# An antibody interface on a plant invertase/pectin methylesterase inhibitor

The antibody Fv covered a helical face of a Trifolieae plant invertase/pectin methylesterase inhibitor, where exposed hydrophobic side chains lay beside acidic ones. All structures were computed, and each effect on binding was judged from a model's assessment of the interface rather than measured.

Target sequence: MVSDILQNATNTLNYIQVLVSQTKDLQLQRKLSICAETYIPLVKTVLPQAIDSINQKKYGLAAYSMVYIGKEIDSCNKQFSSSPLGDRTSFLHKLLDIAAAILKQLISG

Starting design: VH: EVQLVESGGGLVQPGGSLRLSCAASGFSISSYAIHWVRQAPGKGLEWVARIYDGFLIRRYADSVKGRFTISADTSKNTAYLQMNSLRAEDTAVYYCAKMISSPSSKQRNVWGQGTLVTVSS VL: DIQMTQSPSSLSASVGDRVTITCRASQDISPYGSFFLAWYQQKPGKAPKLLIYWADFRNSGVPSRFSGSGSGTDFTLTISSLQPEDFATYYCQQSSRYLTTFGQGTKVEIK

Structure prediction before any mutation:
């Protein structure tokens, strides 16, 4: 579950890199670079930490990380009236919601 | 196998310019943030700048903004710090670093040996 | 910008002592900022060496006498039994999305 989130966030970050390299619009390029600065720590730090937290049975920290990631993704999207990332963000949100729900069940059990 | 090597330090007069190089081996500089961190004699560490070339990201400390420019040449796997309008307070050992940390052996924190920049009349 | 303030600026201790170094952030960085909180060791004439990342994870090859803890604004590096090779200056470091900040350093001297 969280590994799928890491894979999808990584794919989104790679797509941002492609868009940054292809665009000639400097304003769009700056907005995409801000989104890259949002996703890089999620991919490189937050999601790997969340996987390790799950392995240590720290399900509360992992569940909190899913909520945090969702807020960061939203902050990237708010820069655009029509997001160039398409439905990648909505799919990733669905995975985050499912993961958070499962992790909350593990806390309660 | 993963290494960073700085070069280009030296003696320069105030107001002068100097270009530092940070050559990487064992990884692509376009795939990681590369940082410059400096240390004045007898002082602590001060972050200077960062480049993440694959995303066209460049960030600077306020103390160097407008005077220093970070860049990269992916074909040479090398990052650069162009330092203009140098001041005495820029005197330091300059390190380049890959400051990522994780359990993965491929994502190791790595620093170069440092290169000394002396700004003196 | 987040400022990191270390305490003490220097200390003297004997081999075998428990040593505690603190780092305070100018604003609450938990839990998000804890993900990006690190501790470095630097010996004279050498580049810094990463000891702790994610506030409390030991880097590969770091002896178990080193541990990190803390959250919010207050973070701690502990050396449970000081060894002669632990003479060094220690720095905390945090990264924001845009900037990286080091504490001013803590020099550890052995009596």
């Amino acid at each position: 579950m969280v590994s799928d989130i890491l894979q999808n966030a990584t794919n989104t970050l790679n797509y941002i890199q492609v868009l940054v390299s292809q665009t000639k619009d400097l304003q769009l390029q700056r907005k995409l670079s801000i989104c890259a600065e949002t996703y890089i720590p999620l991919v490189k730090t937050v999601l790997p930490q969340a996987i390790d937290s799950i392995n240590q049975k720290k399900y509360g920290l992992a569940a909190y990380s899913m909520v945090y990631i969702g807020k960061e993704i939203d902050s990237c999207n708010k820069q655009f009236s029509s997001s160039p990332l398409g439905d990648r963000t909505s799919f990733l949100h669905k995975l985050l919601d499912i993961a958070a729900a499962i992790l909350k069940q593990l806390i309660s059990g | 196998e993963v290494q960073l090597v700085e070069s280009g330090g030296g003696l320069v007069q105030p107001g002068g310019s100097l270009r530092l190089s940070c050559a990487a081996s064992g990884f692509s500089i376009s795939s990681y943030a590369i940082h410059w961190v400096r240390q004045a004699p007898g002082k602590g560490l001060e972050w200077v700048a960062r480049i993440y070339d694959g995303f066209l990201i460049r960030r600077y400390a306020d103390s160097v903004k407008g005077r220093f420019t970070i860049s990269a040449d992916t074909s040479k796997n090398t990052a650069y710090l162009q330092m203009n309008s140098l001041r005495a307070e820029d005197t330091a050992v300059y390190y380049c670093a890959k400051m990522i940390s994780s359990p993965s052996s491929k994502q190791r924190n790595v620093w170069g040996q440092g290169t000394l920049v002396t700004v003196s009349s | 910008d987040i400022q990191m303030t270390q305490s003490p600026s220097s200390l003297s201790a004997s081999v075998g002592d428990r040593v505690t170094i603190t780092c305070r952030a100018s604003q609450d960085i938990s839990p998000y900022g804890s993900f990006f909180l690190a501790w470095y060791q630097q010996k004279p004439g050498k580049a810094p060496k990463l000891l702790i990342y994610w506030a409390d994870f030991r880097n590969s090859g770091v002896p178990s006498r080193f541990s990190g803890s803390g959250s919010g604004t207050d973070f701690t590096l502990t050396i449970s039994s000081l060894q002669p090779e632990d003479f060094a200056t220690y720095y905390c470091q945090q990264s924001s999305r845009y900037l990286t900040t080091f504490g001013q350093g803590t020099k550890v001297e052995i009596k």

Binder residues carry HC (heavy chain) or LC (light chain), and unprefixed residues are the target's. Numbering is sequential along each chain.

## The surface around E37 and I40

The first design combined HC Y52->N with LC F35->L, F57->L and Y98->F. HC Y52 had touched I40, LC F35 had covered V46, Q49 and L61, and LC F57 and LC Y98 had met D52 and E37, respectively. Predicted affinity decreased sharply. The pose shifted and only LC F98 kept its packing, suggesting that the smaller replacements could not fill the space left by the rings.

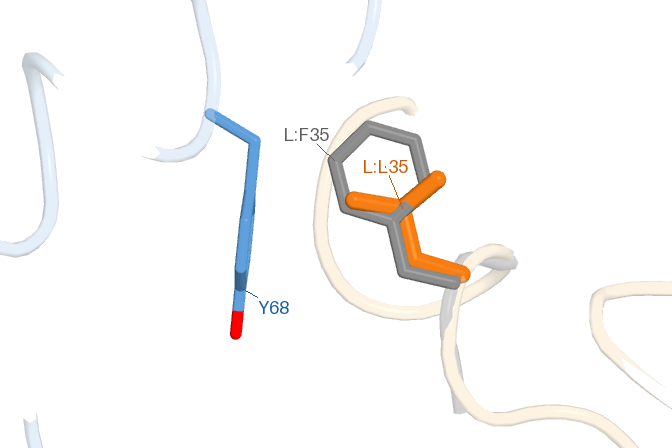
LC F35->L near Y68, with the old binder overlaid on the new pose (old side chain gray, new orange, target blue). Only one of the repeated predictions is pictured each time, with dashes for its possible hydrogen bonds; the description keeps to bonds found in a majority of the models.

The next design introduced HC F55->I, L56->N and I100->V with LC R97->Y. HC F55 had rested against L13, Q17, A36 and I40, HC L56 against V20 and HC I100 against K44, while LC R97 had paired with E72. The predicted effect was strongly negative. No reliable pose emerged, perhaps because hydrophobic bulk and a charge were removed together.

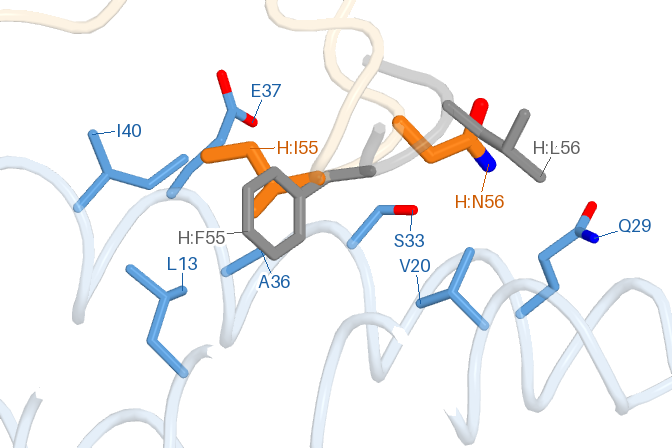
HC F55->I and L56->N overlaid on the earlier pose, near L13, V20 and I40.

The starting design then received HC A33->Y, HC P103->D and LC Y98->H. Of the old residues, only LC Y98 had a steady contact, with E37. These edits were predicted to improve binding and gave the new running best. HC Y33 reached I40, HC D103 grazed K44 and LC H98 loosened from E37. Added hydrophobic cover may have outweighed the loss of HC R50's salt bridge to E37.

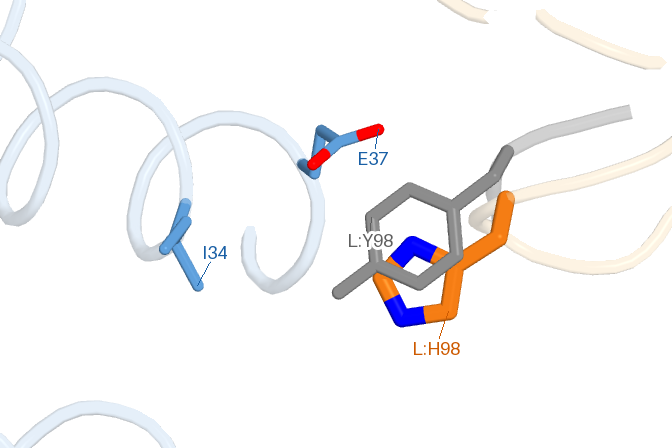
LC Y98->H beside I34 and E37.

## The light-chain side of the interface

HC Y33->Q, HC S102->V and LC F35->Q replaced a ring on I40, a serine brushing K44 and a ring on V46 and Q49. Predicted affinity fell far below that of the running best. Neither glutamine packed firmly, consistent with flexible polar groups being poor partners for aliphatic surface.

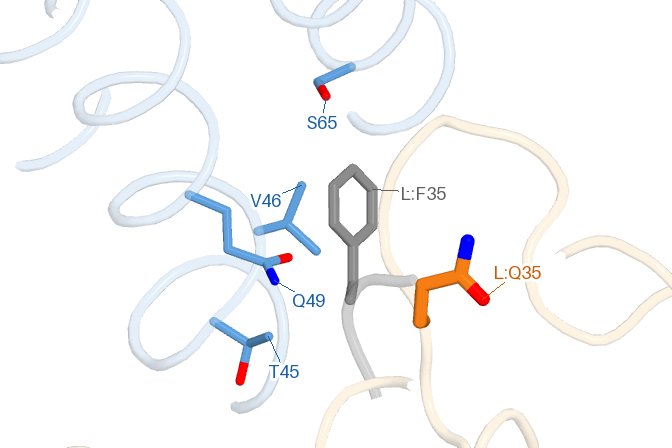
LC F35->Q with T45, V46 and Q49.

Another design paired HC R59->E, at a salt bridge to E37, with LC F36->W, at a contact with P41 and T45. It was predicted to impair binding severely, and the Fv could not be placed with confidence. Repulsion between the new glutamate and E37 was a plausible cause, although the bulkier ring could have contributed.

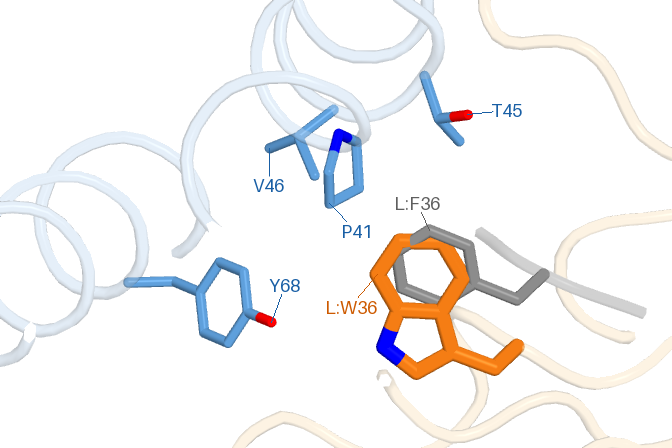
LC F36->W near P41, T45 and Y68.

LC F35->Y and F36->M altered adjacent rings, the first on V46 and Q49 and the second on P41 and T45. The predicted effect was negative. The tyrosine retained only V46 and the methionine found no stable partner, so a flexible chain may have substituted poorly for a flat ring.

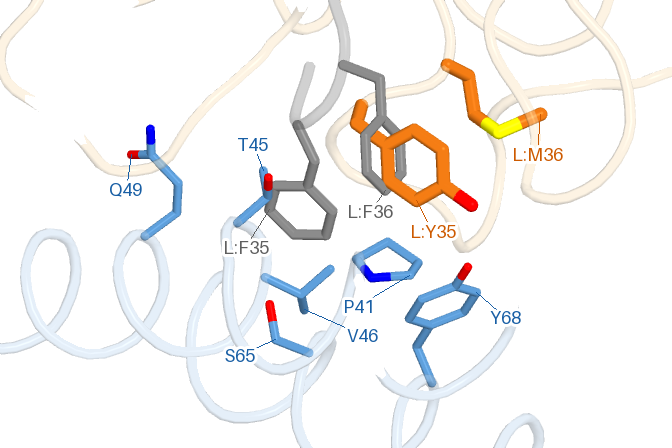
LC F35->Y and F36->M with P41, T45, V46 and Q49.

LC Y32->H and F57->K changed residues lying against Y68 and D52, respectively. Predicted affinity increased, and both edits were carried forward. LC H32 met Y64, while LC K57 formed a salt bridge with D52, which LC W54 now also touched. Lysine probably suited the carboxylate better than phenylalanine had, though neither edit was tested alone.

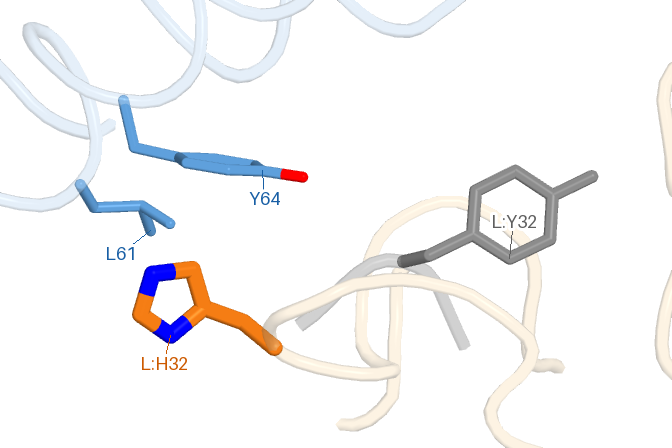
LC Y32->H near L61 and Y64, with the old binder overlaid on the new pose.

## CDR-H2 and its neighbours

HC Y33->R, L56->M, I57->L and R59->E came next. The old residues had collectively covered V20, Q29, A36, E37 and I40, with HC R59 supplying the salt bridge. Predicted affinity decreased greatly, and the pose became uncertain. This second loss with HC R59->E supported the repulsion argument without isolating it.

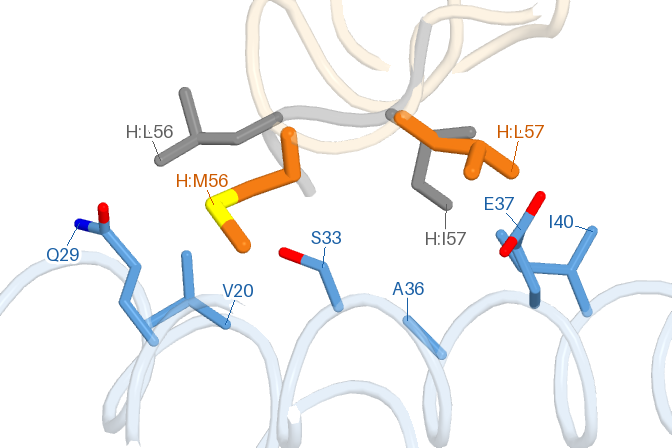
HC I57->L and L56->M overlaid on the earlier pose, near V20, Q29 and E37.

HC Y52->V, HC I57->K and LC R97->Y changed, in turn, a contact with I40, packing against A36 and E37, and a salt bridge to E72. A large negative effect was predicted. Without a dependable pose, lost packing and charge pairing remained only possible explanations.

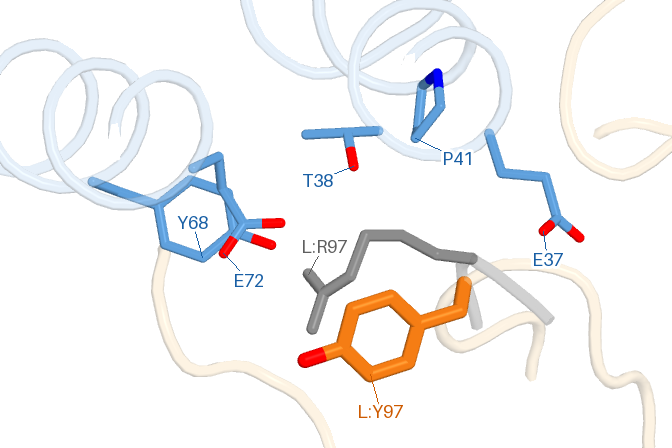
LC R97->Y overlaid on the earlier pose, near E37 and E72.

The following design joined HC G54->S and F55->Y to LC P31->Y and T100->I. HC G54 had made a backbone hydrogen bond to Q17, HC F55 had occupied the patch around L13, LC P31 had touched Y64, and LC T100 had no steady partner. The predicted effect was positive, making this the running best.

LC Y31 lay against P41, V46, Y68 and E72 and hydrogen-bonded to E72, while HC Y55 kept most of the old ring's packing. HC R50 regained E37, and HC I57 and HC R59 engaged S33, although HC Y33 and LC F35 lost packing. Tyrosine's ring and hydroxyl plausibly suited the mixed surface facing LC Y31, but the credit could not be assigned to one edit.

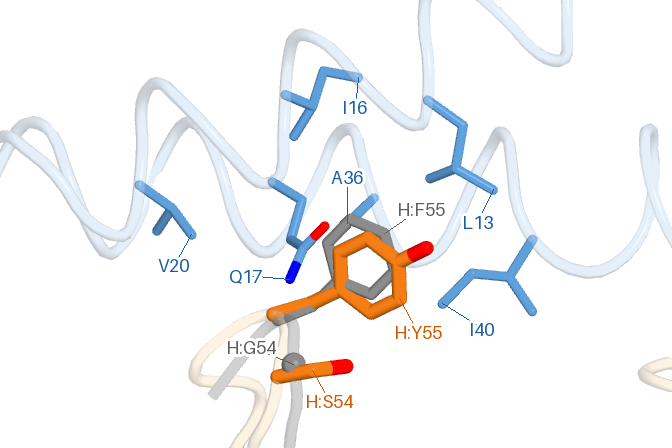
HC F55->Y and G54->S with L13, Q17, V20 and I40.

HC Y33->T, S54->T and Y55->F were then combined with LC W54->P. The first two positions had touched the target lightly, HC Y55 had covered the L13 patch, and LC W54 had lain on T45 and Q49. Predicted affinity dropped steeply. HC F55 kept the patch, but LC P54 lost contact and LC Y31 released E72, suggesting that much of the damage lay on the light-chain side.

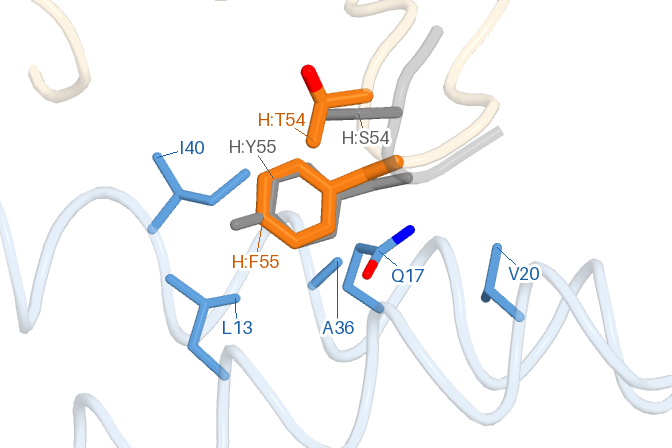
HC Y55->F and S54->T with L13, Q17 and A36.

## CDR-H3 and the surrounding loops

HC S101->N and S102->G accompanied LC S30->I. Only HC S102 had held the target, through a backbone hydrogen bond to T45. The design was predicted to impair binding. LC I30 reached Y68, but the T45 bond and the heavy-chain contacts with S33 disappeared, perhaps outweighing the added packing.

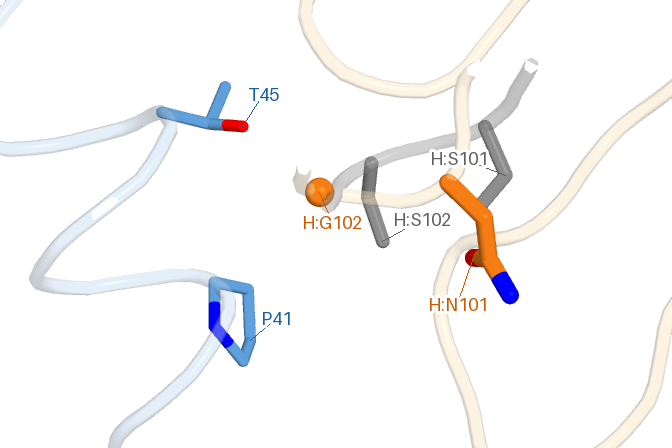
HC S102->G and S101->N beside P41 and T45.

HC S102->G, at the same T45 contact, was also tried with LC S34->I, whose serine had skimmed Q49. The predicted effect was strongly negative. Yet the glycine kept the backbone bond and LC I34 gained packing on V46 and Q49. HC R59 lost its bond to S33, but the contacts did not explain so large a decline.

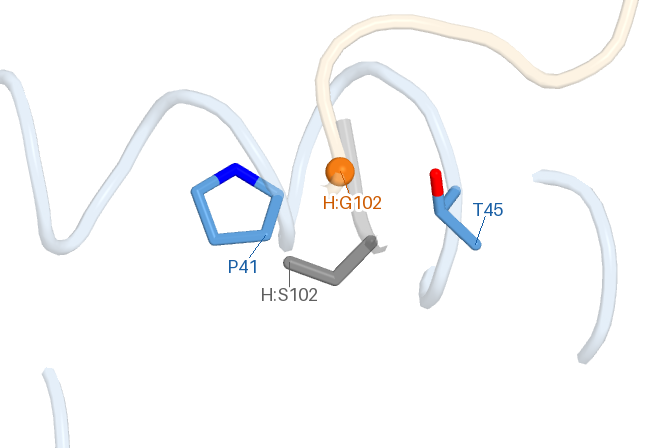
HC S102->G near P41 and T45.

HC S54->R, S101->N and S104->G came with LC F35->N. HC S54 had grazed Q17 and V20, HC S104 had made a backbone bond to T45, and the others had no steady contacts. Predicted affinity decreased. Although HC R54 settled against Q17, the T45 bond vanished, as did those from LC Y31 and LC H32 to E72, which may have mattered more.

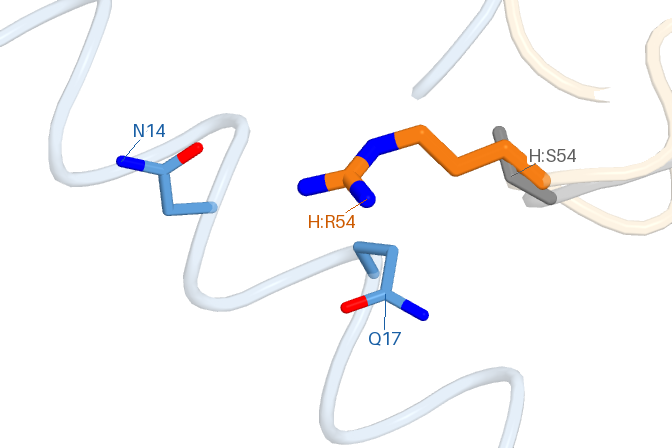
HC S54->R beside N14 and Q17.

HC Y33->N, S54->D, Y55->T and D103->E replaced the ring on the L13 patch and three lightly engaged residues. The combination was predicted to impair binding greatly. No trustworthy pose was found, possibly because threonine was too small to span that patch.

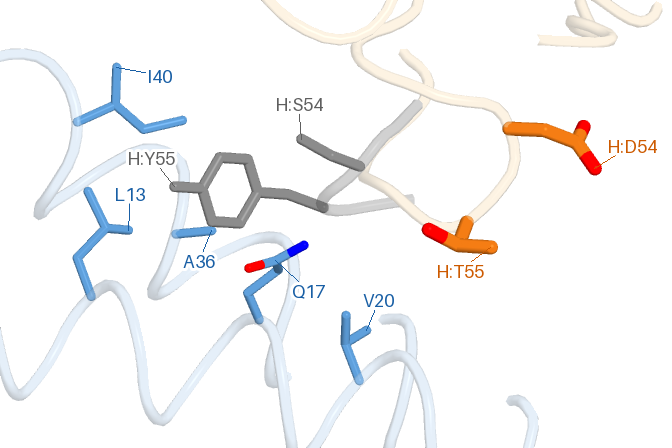
HC Y55->T and S54->D overlaid on the earlier pose, near L13, Q17 and I40.

## The interface as a whole

The overall best was the tenth design, carrying HC A33->Y, G54->S, F55->Y and P103->D with LC P31->Y, Y32->H, F57->K, Y98->H and T100->I. Its interface was confidently modelled, and its predicted binding was far better than at the start.

Final design: VH: EVQLVESGGGLVQPGGSLRLSCAASGFSISSYYIHWVRQAPGKGLEWVARIYDSYLIRRYADSVKGRFTISADTSKNTAYLQMNSLRAEDTAVYYCAKMISSDSSKQRNVWGQGTLVTVSS VL: DIQMTQSPSSLSASVGDRVTITCRASQDISYHGSFFLAWYQQKPGKAPKLLIYWADKRNSGVPSRFSGSGSGTDFTLTISSLQPEDFATYYCQQSSRHLITFGQGTKVEIK

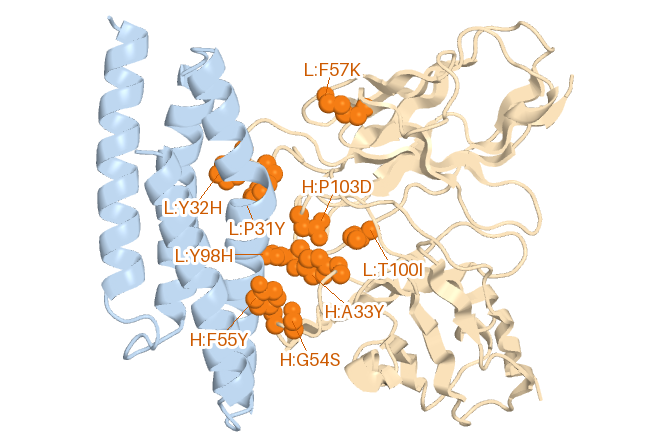
The final complex, with the target pale blue, the binder pale orange and side chains differing from the start as orange spheres.

On the heavy chain, the predictions favored aromatic rings at HC 52 and HC 55 over I40 and the L13 patch, aliphatic side chains at HC 56 and HC 57, and arginines at HC 50 and HC 59 facing E37. HC S102 and HC S104 added backbone bonds to T45. On the light chain, they favored rings able to both pack and hydrogen-bond, LC Y31 and LC H32, around V46, Y68 and E72, with LC W54 covering T45 and Q49.

Because edits came in groups, these preferences remained inferences. The predictions disfavored designs that reversed the charge at HC 59, replaced LC R97 with tyrosine, or exchanged contacting rings for smaller or more flexible side chains. New packing alone was not enough where existing hydrogen bonds were lost.